The target is the sporulation protein YabP, from Bacillales.

Target sequence: MVEPNKAKHQELHLLNRKLLDITGVLNVESFDSEEFLLQTELGAMTIRGHNLHIKNLNLEQGLVSIEGTVNSLSYLDPGSNSSSKGLLGKLFR

Starting binder sequence: QRRRRFLRNLYMEESEPLSGSGPSIPYFMQFRAEDEEDRRDVEELIREIEERAARRPGGPISVARWEGDDGAVYYDVLLRLPVQ

Modelled complex:
Amino acid sequence: MVEPNKAKHQELHLLNRKLLDITGVLNVESFDSEEFLLQTELGAMTIRGHNLHIKNLNLEQGLVSIEGTVNSLSYLDPGSNSSSKGLLGKLFR
Amino acid sequence: QRRRRFLRNLYMEESEPLSGSGPSIPYFMQFRAEDEEDRRDVEELIREIEERAARRPGGPISVARWEGDDGAVYYDVLLRLPVQ
């Protein structure tokens, strides 16, 4: 019949808190130098830090490289925490 | 004397819609500003880009202002333009 679908797959590689390579990225929703909002195969994700910028972008292959100083990474579930009431809340509705 | 060009990189990635809901092409631009006068000029250019983008359906632009190791200030800009 139909062959099994390729399993969802995502890897995060963070080197020295400065270089973050992410796979499984479906879209770069928005960013500034202190926060990135990504749509990924495993859900929406935020990356917070300082001096953040795109080092490499290849959405056909689902690859994003972010450089700067990384403070945190969070997956966002619908309706979690108060910050989801703004733009993130609209994204998850 | 010619003005220094600010644009350092331009990327356009065209992809098939993953869910059939996104008929837009992302454009990534990176600008470099060496001093305060350049920063003012680049920021005005970015404001003009944002104004032009707002006239078309594509959503808000994203802008990251960051400092490079060379002492210059860089601006990453991402916008989406409709396919049509």
């Amino acid at each position: 019949m139909v062959e099994p679908n390729k399993a969802k797959h995502q890897e995060l590689h963070l080197l020295n808190r400065k270089l973050l390579d992410i796979t499984g990225v479906l879209n770069v929703e928005s960013f500034d130098s202190e926060e990135f909002l990504l749509q990924t195969e495993l859900g929406a994700m935020t990356i917070r830090g300082h001096n953040l910028h795109i080092k490499n972008l290849n959405l056909e292959q689902g690859l994003v490289s972010i450089e700067g100083t990384v403070n945190s990474l969070s997956y966002l579930d619908p309706g979690s925490n108060s910050s989801s009431k703004g733009l993130l809340g609209k994204l998850f509705r | 004397q010619r003005r220094r060009r600010f644009l350092r990189n331009l990327y356009m990635e065209e992809s098939e819609p993953l869910s059939g809901s996104g008929p837009s092409i992302p454009y990534f631009m990176q600008f470099r500003a060496e001093d305060e006068e350049d920063r003012r000029d680049v920021e005005e250019l970015i404001r003009e880009i944002e104004e032009r983008a707002a006239r078309r359906p594509g959503g808000p632009i994203s802008v990251a202002r960051w400092e490079g190791d060379d002492g210059a200030v860089y601006y990453d800009v991402l916008l989406r333009l409709p396919v049509q």

Every structure and outcome here is a model's prediction, and none has been checked by experiment.

## Trial 1: S62N and R65I

Both replacements fall in the binder's third strand. Ser62 rests against the target's Ser30 and Phe31 and hydrogen-bonds to the Phe31 backbone, while Arg65 makes a backbone hydrogen bond to the target's Ser33.

This variant is predicted to bind far less tightly than the starting design, which remains the template, the best design so far. The model cannot place it with confidence. Asparagine may crowd a spot that suits serine, but either change could be responsible.

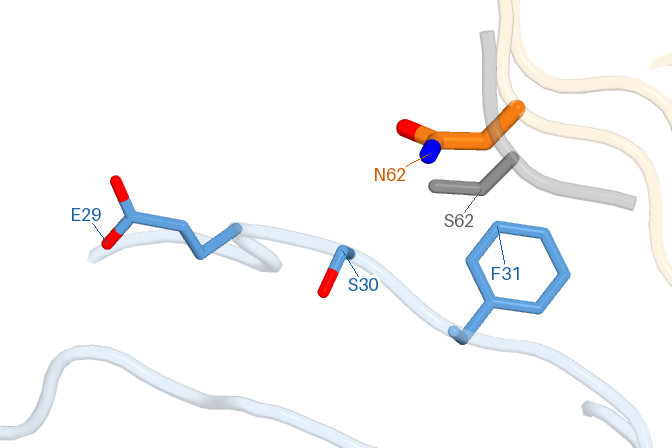
S62N beside the target's Glu29, Ser30 and Phe31, with the old side chain gray, the new one orange and target residues blue. The close-ups each come from a single predicted structure, whose polar contacts are dashed; the text counts only contacts that most of the models share.

## Trial 2: W66Q

The binder's Trp66, also in the third strand, lies against the target's Asn51 and His53. With glutamine there, the binder ends up binding far worse in the prediction, and no reliable pose emerges. A flexible polar side chain probably cannot stand in for tryptophan's broad, flat surface.

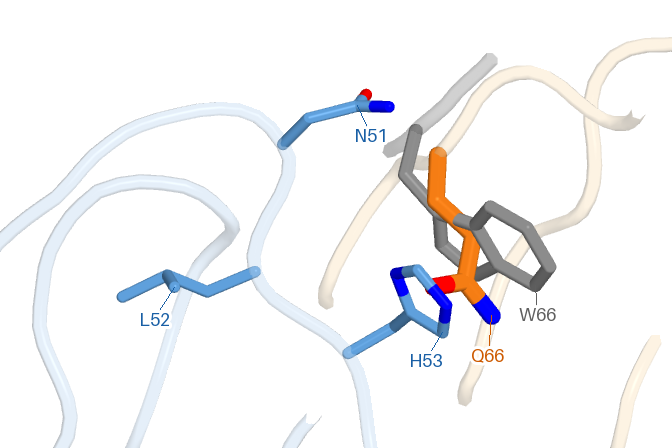
W66Q, overlaid on the earlier pose, with the target's Asn51, Leu52 and His53.

## Trial 3: W66H

Histidine offers the target's Asn51 and His53 a different aromatic ring in place of Trp66. Carrying W66H, the binder is predicted to bind far worse than the template, again without a convincing pose. Both replacements are smaller and more polar than tryptophan, suggesting that its size and hydrophobic surface matter.

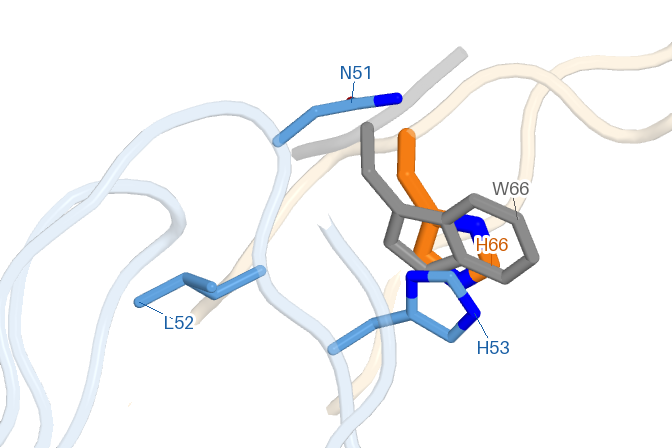
W66H with the target's Asn51, Leu52 and His53.

## Trial 4: S62D

Ser62, the binder's contact with the target's Ser30 and Phe31, now changes alone. By the model's reckoning, the S62D variant is a weaker binder than the template.

Aspartate keeps serine's contacts, including the hydrogen bond, although the binder's Arg80 loses its bond to the target's Asn27. The extra bulk may fit poorly, and a negative charge may be unwelcome near the target's Glu29.

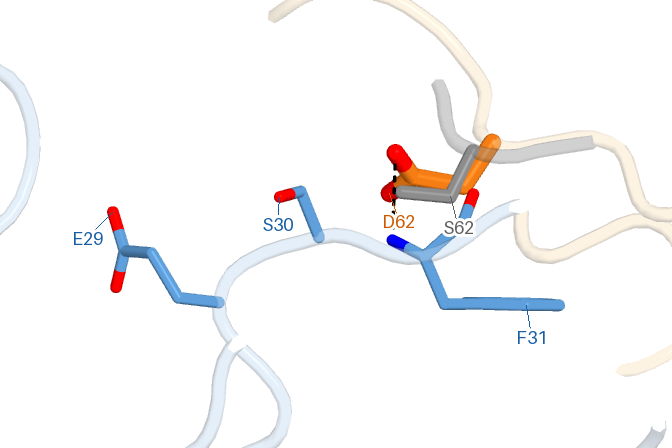
S62D with the target's Glu29, Ser30 and Phe31.

## Trial 5: L18I

Leu18 sits in a binder loop and touches the target's Leu26. The L18I replacement is roughly neutral for predicted affinity, and the template stays. Isoleucine makes no consistent contact with the target, so the leucine pairing probably contributes little.

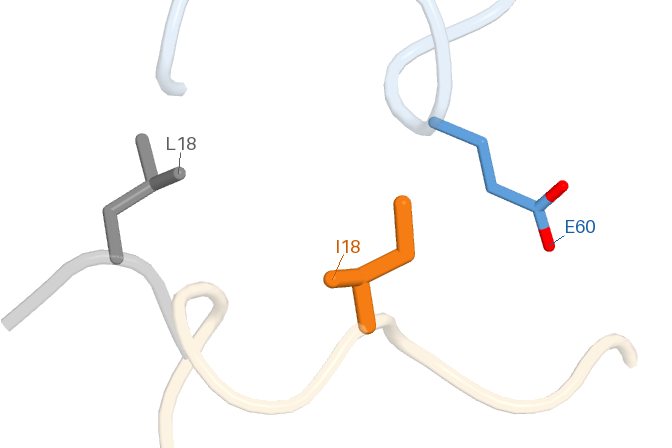
L18I, with the old binder overlaid on the new pose and the target's Glu60 shown.

## Trial 6: S62W and D76Y

Two small binder residues become aromatic. Ser62 meets the target's Ser30 and Phe31, while Asp76, in the fourth strand, touches Phe31 and hydrogen-bonds to the backbone of the target's Ile54.

The variant is expected to bind far less tightly than the template, and its pose is uncertain. There may be no room for two large rings around Phe31, and tyrosine may not preserve aspartate's hydrogen bond. Their separate effects are unknown.

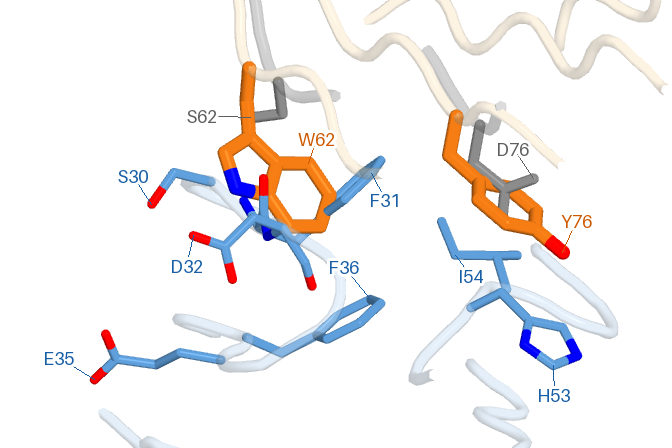
S62W and D76Y, overlaid on the earlier pose, with target residues including Ser30, Phe31, His53 and Ile54.

## Trial 7: R80N

From the binder's fourth strand, Arg80 hydrogen-bonds to the target's Asn27 and to the backbone of Val28. With R80N, the modelled binder ends up binding worse. Asparagine only grazes those two residues, probably because it lacks arginine's reach.

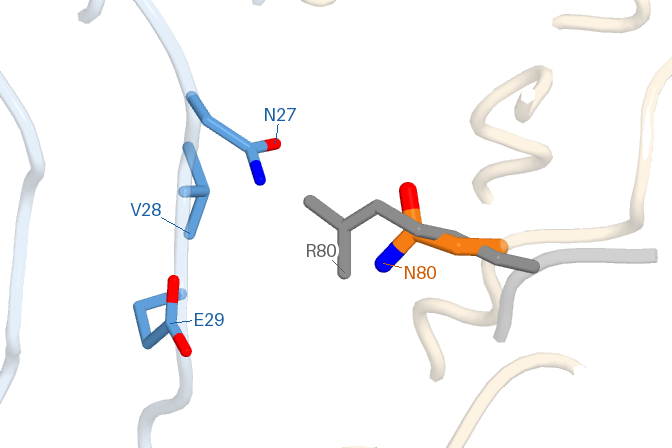
R80N with the target's Asn27, Val28 and Glu29.

## Trial 8: N9I and F28Y

Asn9, in the binder's first strand, has no regular target contact, while Phe28, in the second, leans on the target's Ile54. Carrying both replacements, the binder is predicted to bind far worse than the template.

No dependable pose is found. Tyrosine's hydroxyl may sit badly in a hydrophobic contact, but an effect of Ile9 on the binder's own structure cannot be excluded.

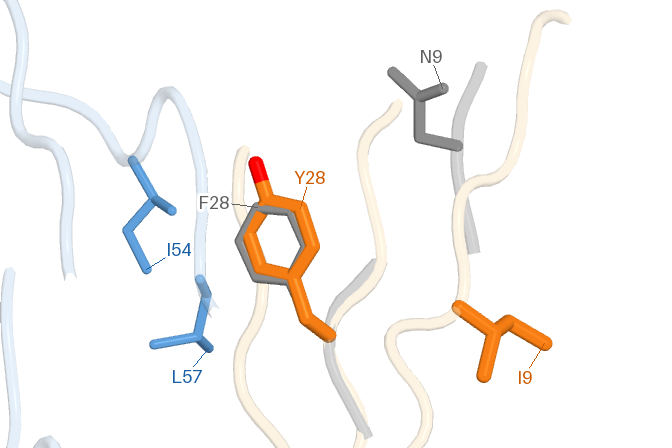
F28Y and N9I with the target's Ile54 and Leu57.

## Trial 9: R65L

The binder's Arg65, which bonds to the target's Ser33 through its backbone, changes alone this time. The model rates R65L a far weaker binder than the template and cannot settle on a pose.

The contacts do not explain this, since leucine has the same backbone groups. Arginine may support the binder's own fold, which would also fit the result with isoleucine in trial 1.

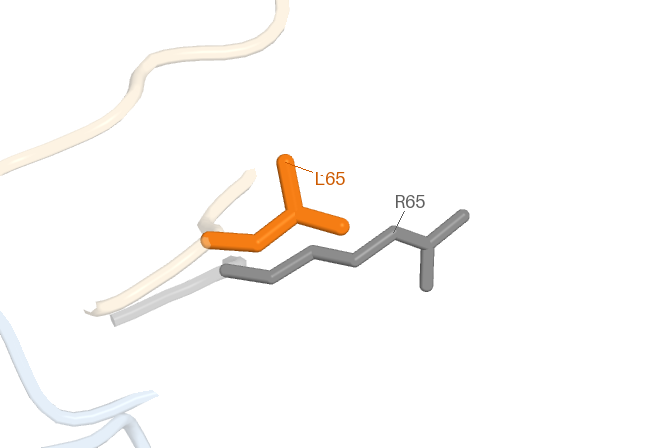
R65L, with no target residue near enough to be drawn.

## Trial 10: P17V and L18E

These are neighbours in a binder loop, where Pro17 has no lasting target contact and Leu18 touches the target's Leu26. Together, the replacements enhance predicted affinity, and this variant becomes the template.

Val17 now rests on the target's Asn27, and the backbone of Glu18 hydrogen-bonds to the same residue. Elsewhere, the binder's Tyr11 gains contact with the target's Leu57, and its Glu13 touches Leu59 and bonds to the Glu60 backbone. Arg80 gives up its bond to Asn27. The loop seems to settle more closely along the target, perhaps helped by losing proline's rigidity, though neither change is tested alone.

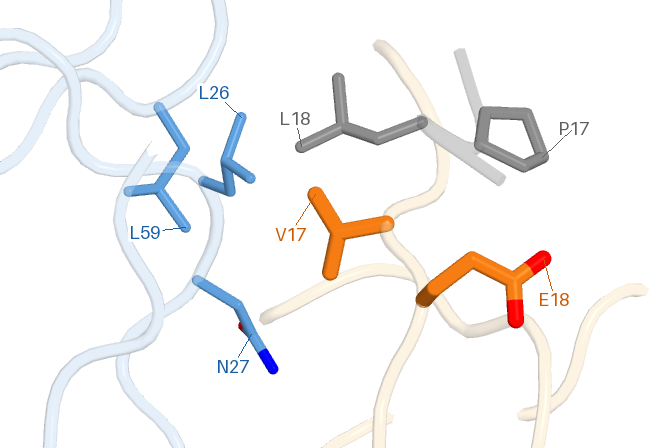
L18E and P17V, with the old binder overlaid on the new pose, beside the target's Leu26, Asn27 and Leu59.

## Trial 11: S15N and A64L

In the new template, the binder's loop residue Ser15 hydrogen-bonds to the target's Glu60. Ala64, in the third strand, sits against the target's Phe31, Asp32 and Ser33. The double variant is predicted to bind far less tightly.

Asn15 has no stable target contact. Leu64 adds a contact with the target's His53, but the binder's Ser62 loses its hold on Ser30 and its bond to Phe31, and Glu13 loses its bond to Leu59. Leucine may wedge the strand away, although the lost Ser15 bond could matter too.

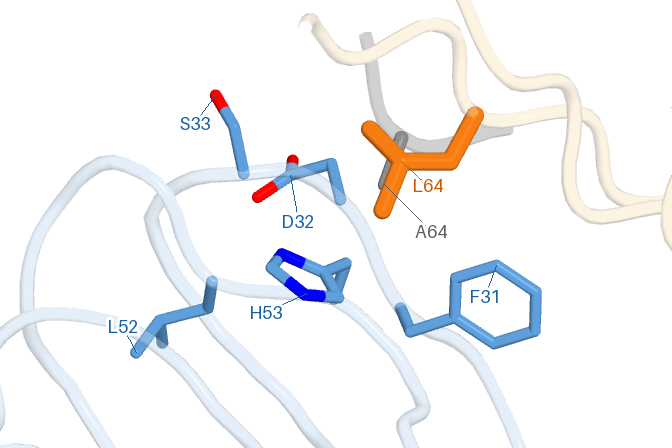
A64L with the target's Phe31, Asp32, Ser33, Leu52 and His53.

## Trial 12: P60R

Pro60 lies in the loop before the binder's third strand and makes no steady contact with the target. With arginine there, the binder ends up binding far worse in the model, with no trustworthy pose. Contacts offer no explanation, but proline may shape the loop that positions Ser62 and Ala64.

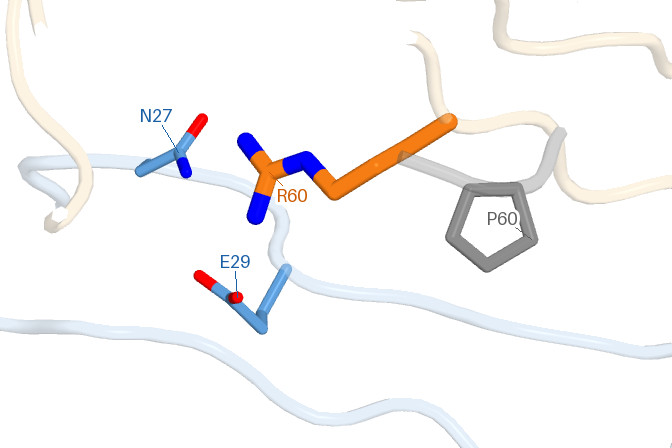
P60R, overlaid on the earlier pose, with the target's Asn27 and Glu29.

## Trial 13: Y11R

Tyr11, in the binder's first strand, lies against the target's Leu57. Carrying Y11R, the binder is expected to bind worse than the template.

Arginine merely brushes the target's Asn56 and Leu57, and the binder's Pro26 loses contact with Leu59. Arg80 also trades a bond to the target's Glu29 backbone for one to Asn27. Tyrosine's ring probably fits this leucine-rich patch better than a flexible, charged chain.

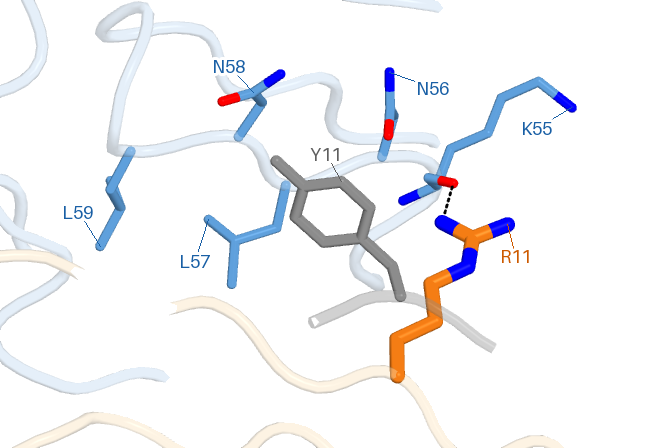
Y11R with the target's Lys55, Asn56, Leu57, Asn58 and Leu59.

## Trial 14: Y11W and S19H

The binder's Tyr11, partner of the target's Leu57, becomes tryptophan, and Ser19, a loop residue that lightly touches the target's Asn27 and Glu29, becomes histidine. By the model's reckoning, this is a weaker binder than the template.

Neither new residue keeps a consistent target contact. Alongside Y11R, this suggests that tyrosine's particular shape suits position 11, though His19 may share the responsibility.

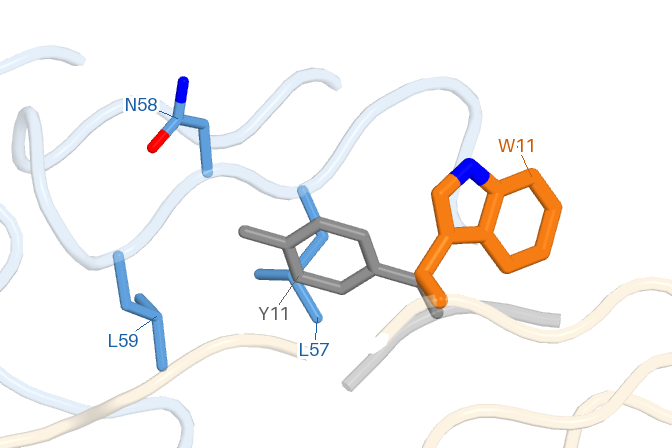
Y11W with the target's Leu57, Asn58 and Leu59.

## Trial 15: Q30E

Gln30, in the binder's second strand, only just reaches the target's Ile54. The Q30E replacement greatly reduces predicted affinity.

Glu30 makes no steady target contact. The binder's Glu13 loses its bonds to the backbone of the target's Leu59 and Glu60, and Arg80 again switches from Glu29 to Asn27. Glutamate is nearly the same shape as glutamine, so the likely cause is a charge placed near a hydrophobic part of the interface.

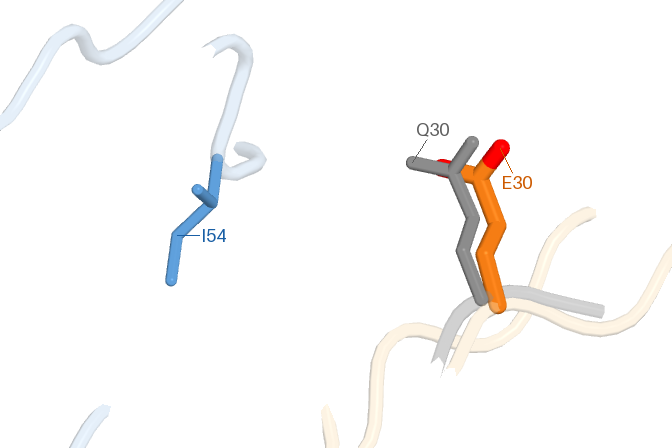
Q30E with the target's Ile54.

## Trial 16: E13K

The binder's loop residue Glu13 touches the target's Asn58 and Leu59 and hydrogen-bonds to the backbone of Leu59 and Glu60. It also lies close to the like charge of Glu60. The E13K variant is predicted to bind far more tightly, and it becomes the template.

Lys13 keeps only the contact with Leu59, while the binder's Tyr11 gains hydrogen bonds to the Leu59 backbone and to Glu60. Lysine shows no salt bridge, so the benefit probably comes from removing repulsion and letting Tyr11 engage more fully.

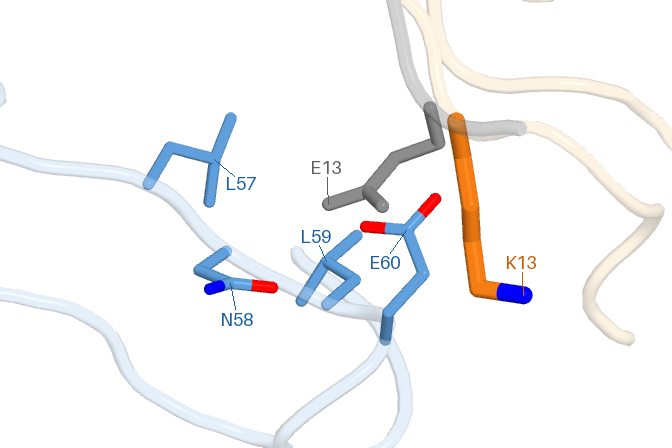
E13K with the target's Leu57, Asn58, Leu59 and Glu60.

## What the target wants

The best design carries P17V, L18E and E13K. It has a confidently modelled interface and is predicted to bind far better than the start.

Final binder sequence: QRRRRFLRNLYMKESEVESGSGPSIPYFMQFRAEDEEDRRDVEELIREIEERAARRPGGPISVARWEGDDGAVYYDVLLRLPVQ

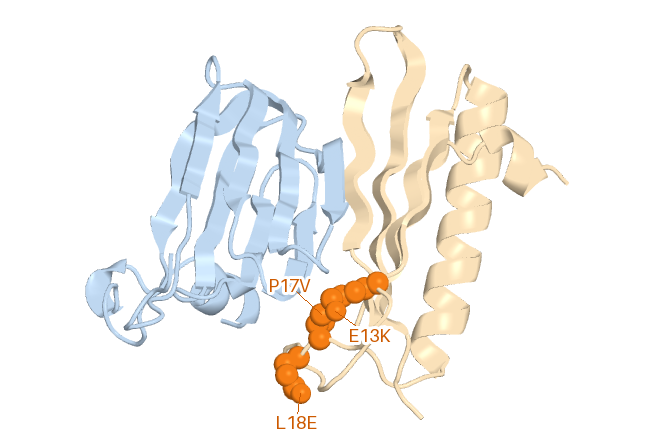
The final complex, with the target pale blue, the binder pale orange and the side chains that differ from the start as orange spheres.

Along the target's Ser30 to Ser33, the predictions favor small binder residues, with serine at 62 and, less certainly, alanine at 64. They favor a large tryptophan at 66 against the target's Asn51 and His53, and a long arginine at 80 to reach the backbone around Val28 and Glu29. The binder's Phe28, Asp76 and Leu78 complete the contacts with the target's Val28, Phe31 and Ile54, though none is varied alone.

At the target's Leu57 to Glu60, the predictions favor tyrosine at binder position 11, which offers both a ring and hydrogen bonding, and lysine over glutamate at 13. The binder's Val17 and Glu18 are favored as a pair beside the target's Asn27.

The changes to avoid are negative charge at binder positions 13, 30 and 62, added bulk near the target's Phe31, and a smaller side chain at 66 or 80. The predictions also favor keeping the binder's Pro60 and Arg65, even though neither side chain has an evident hold on the target.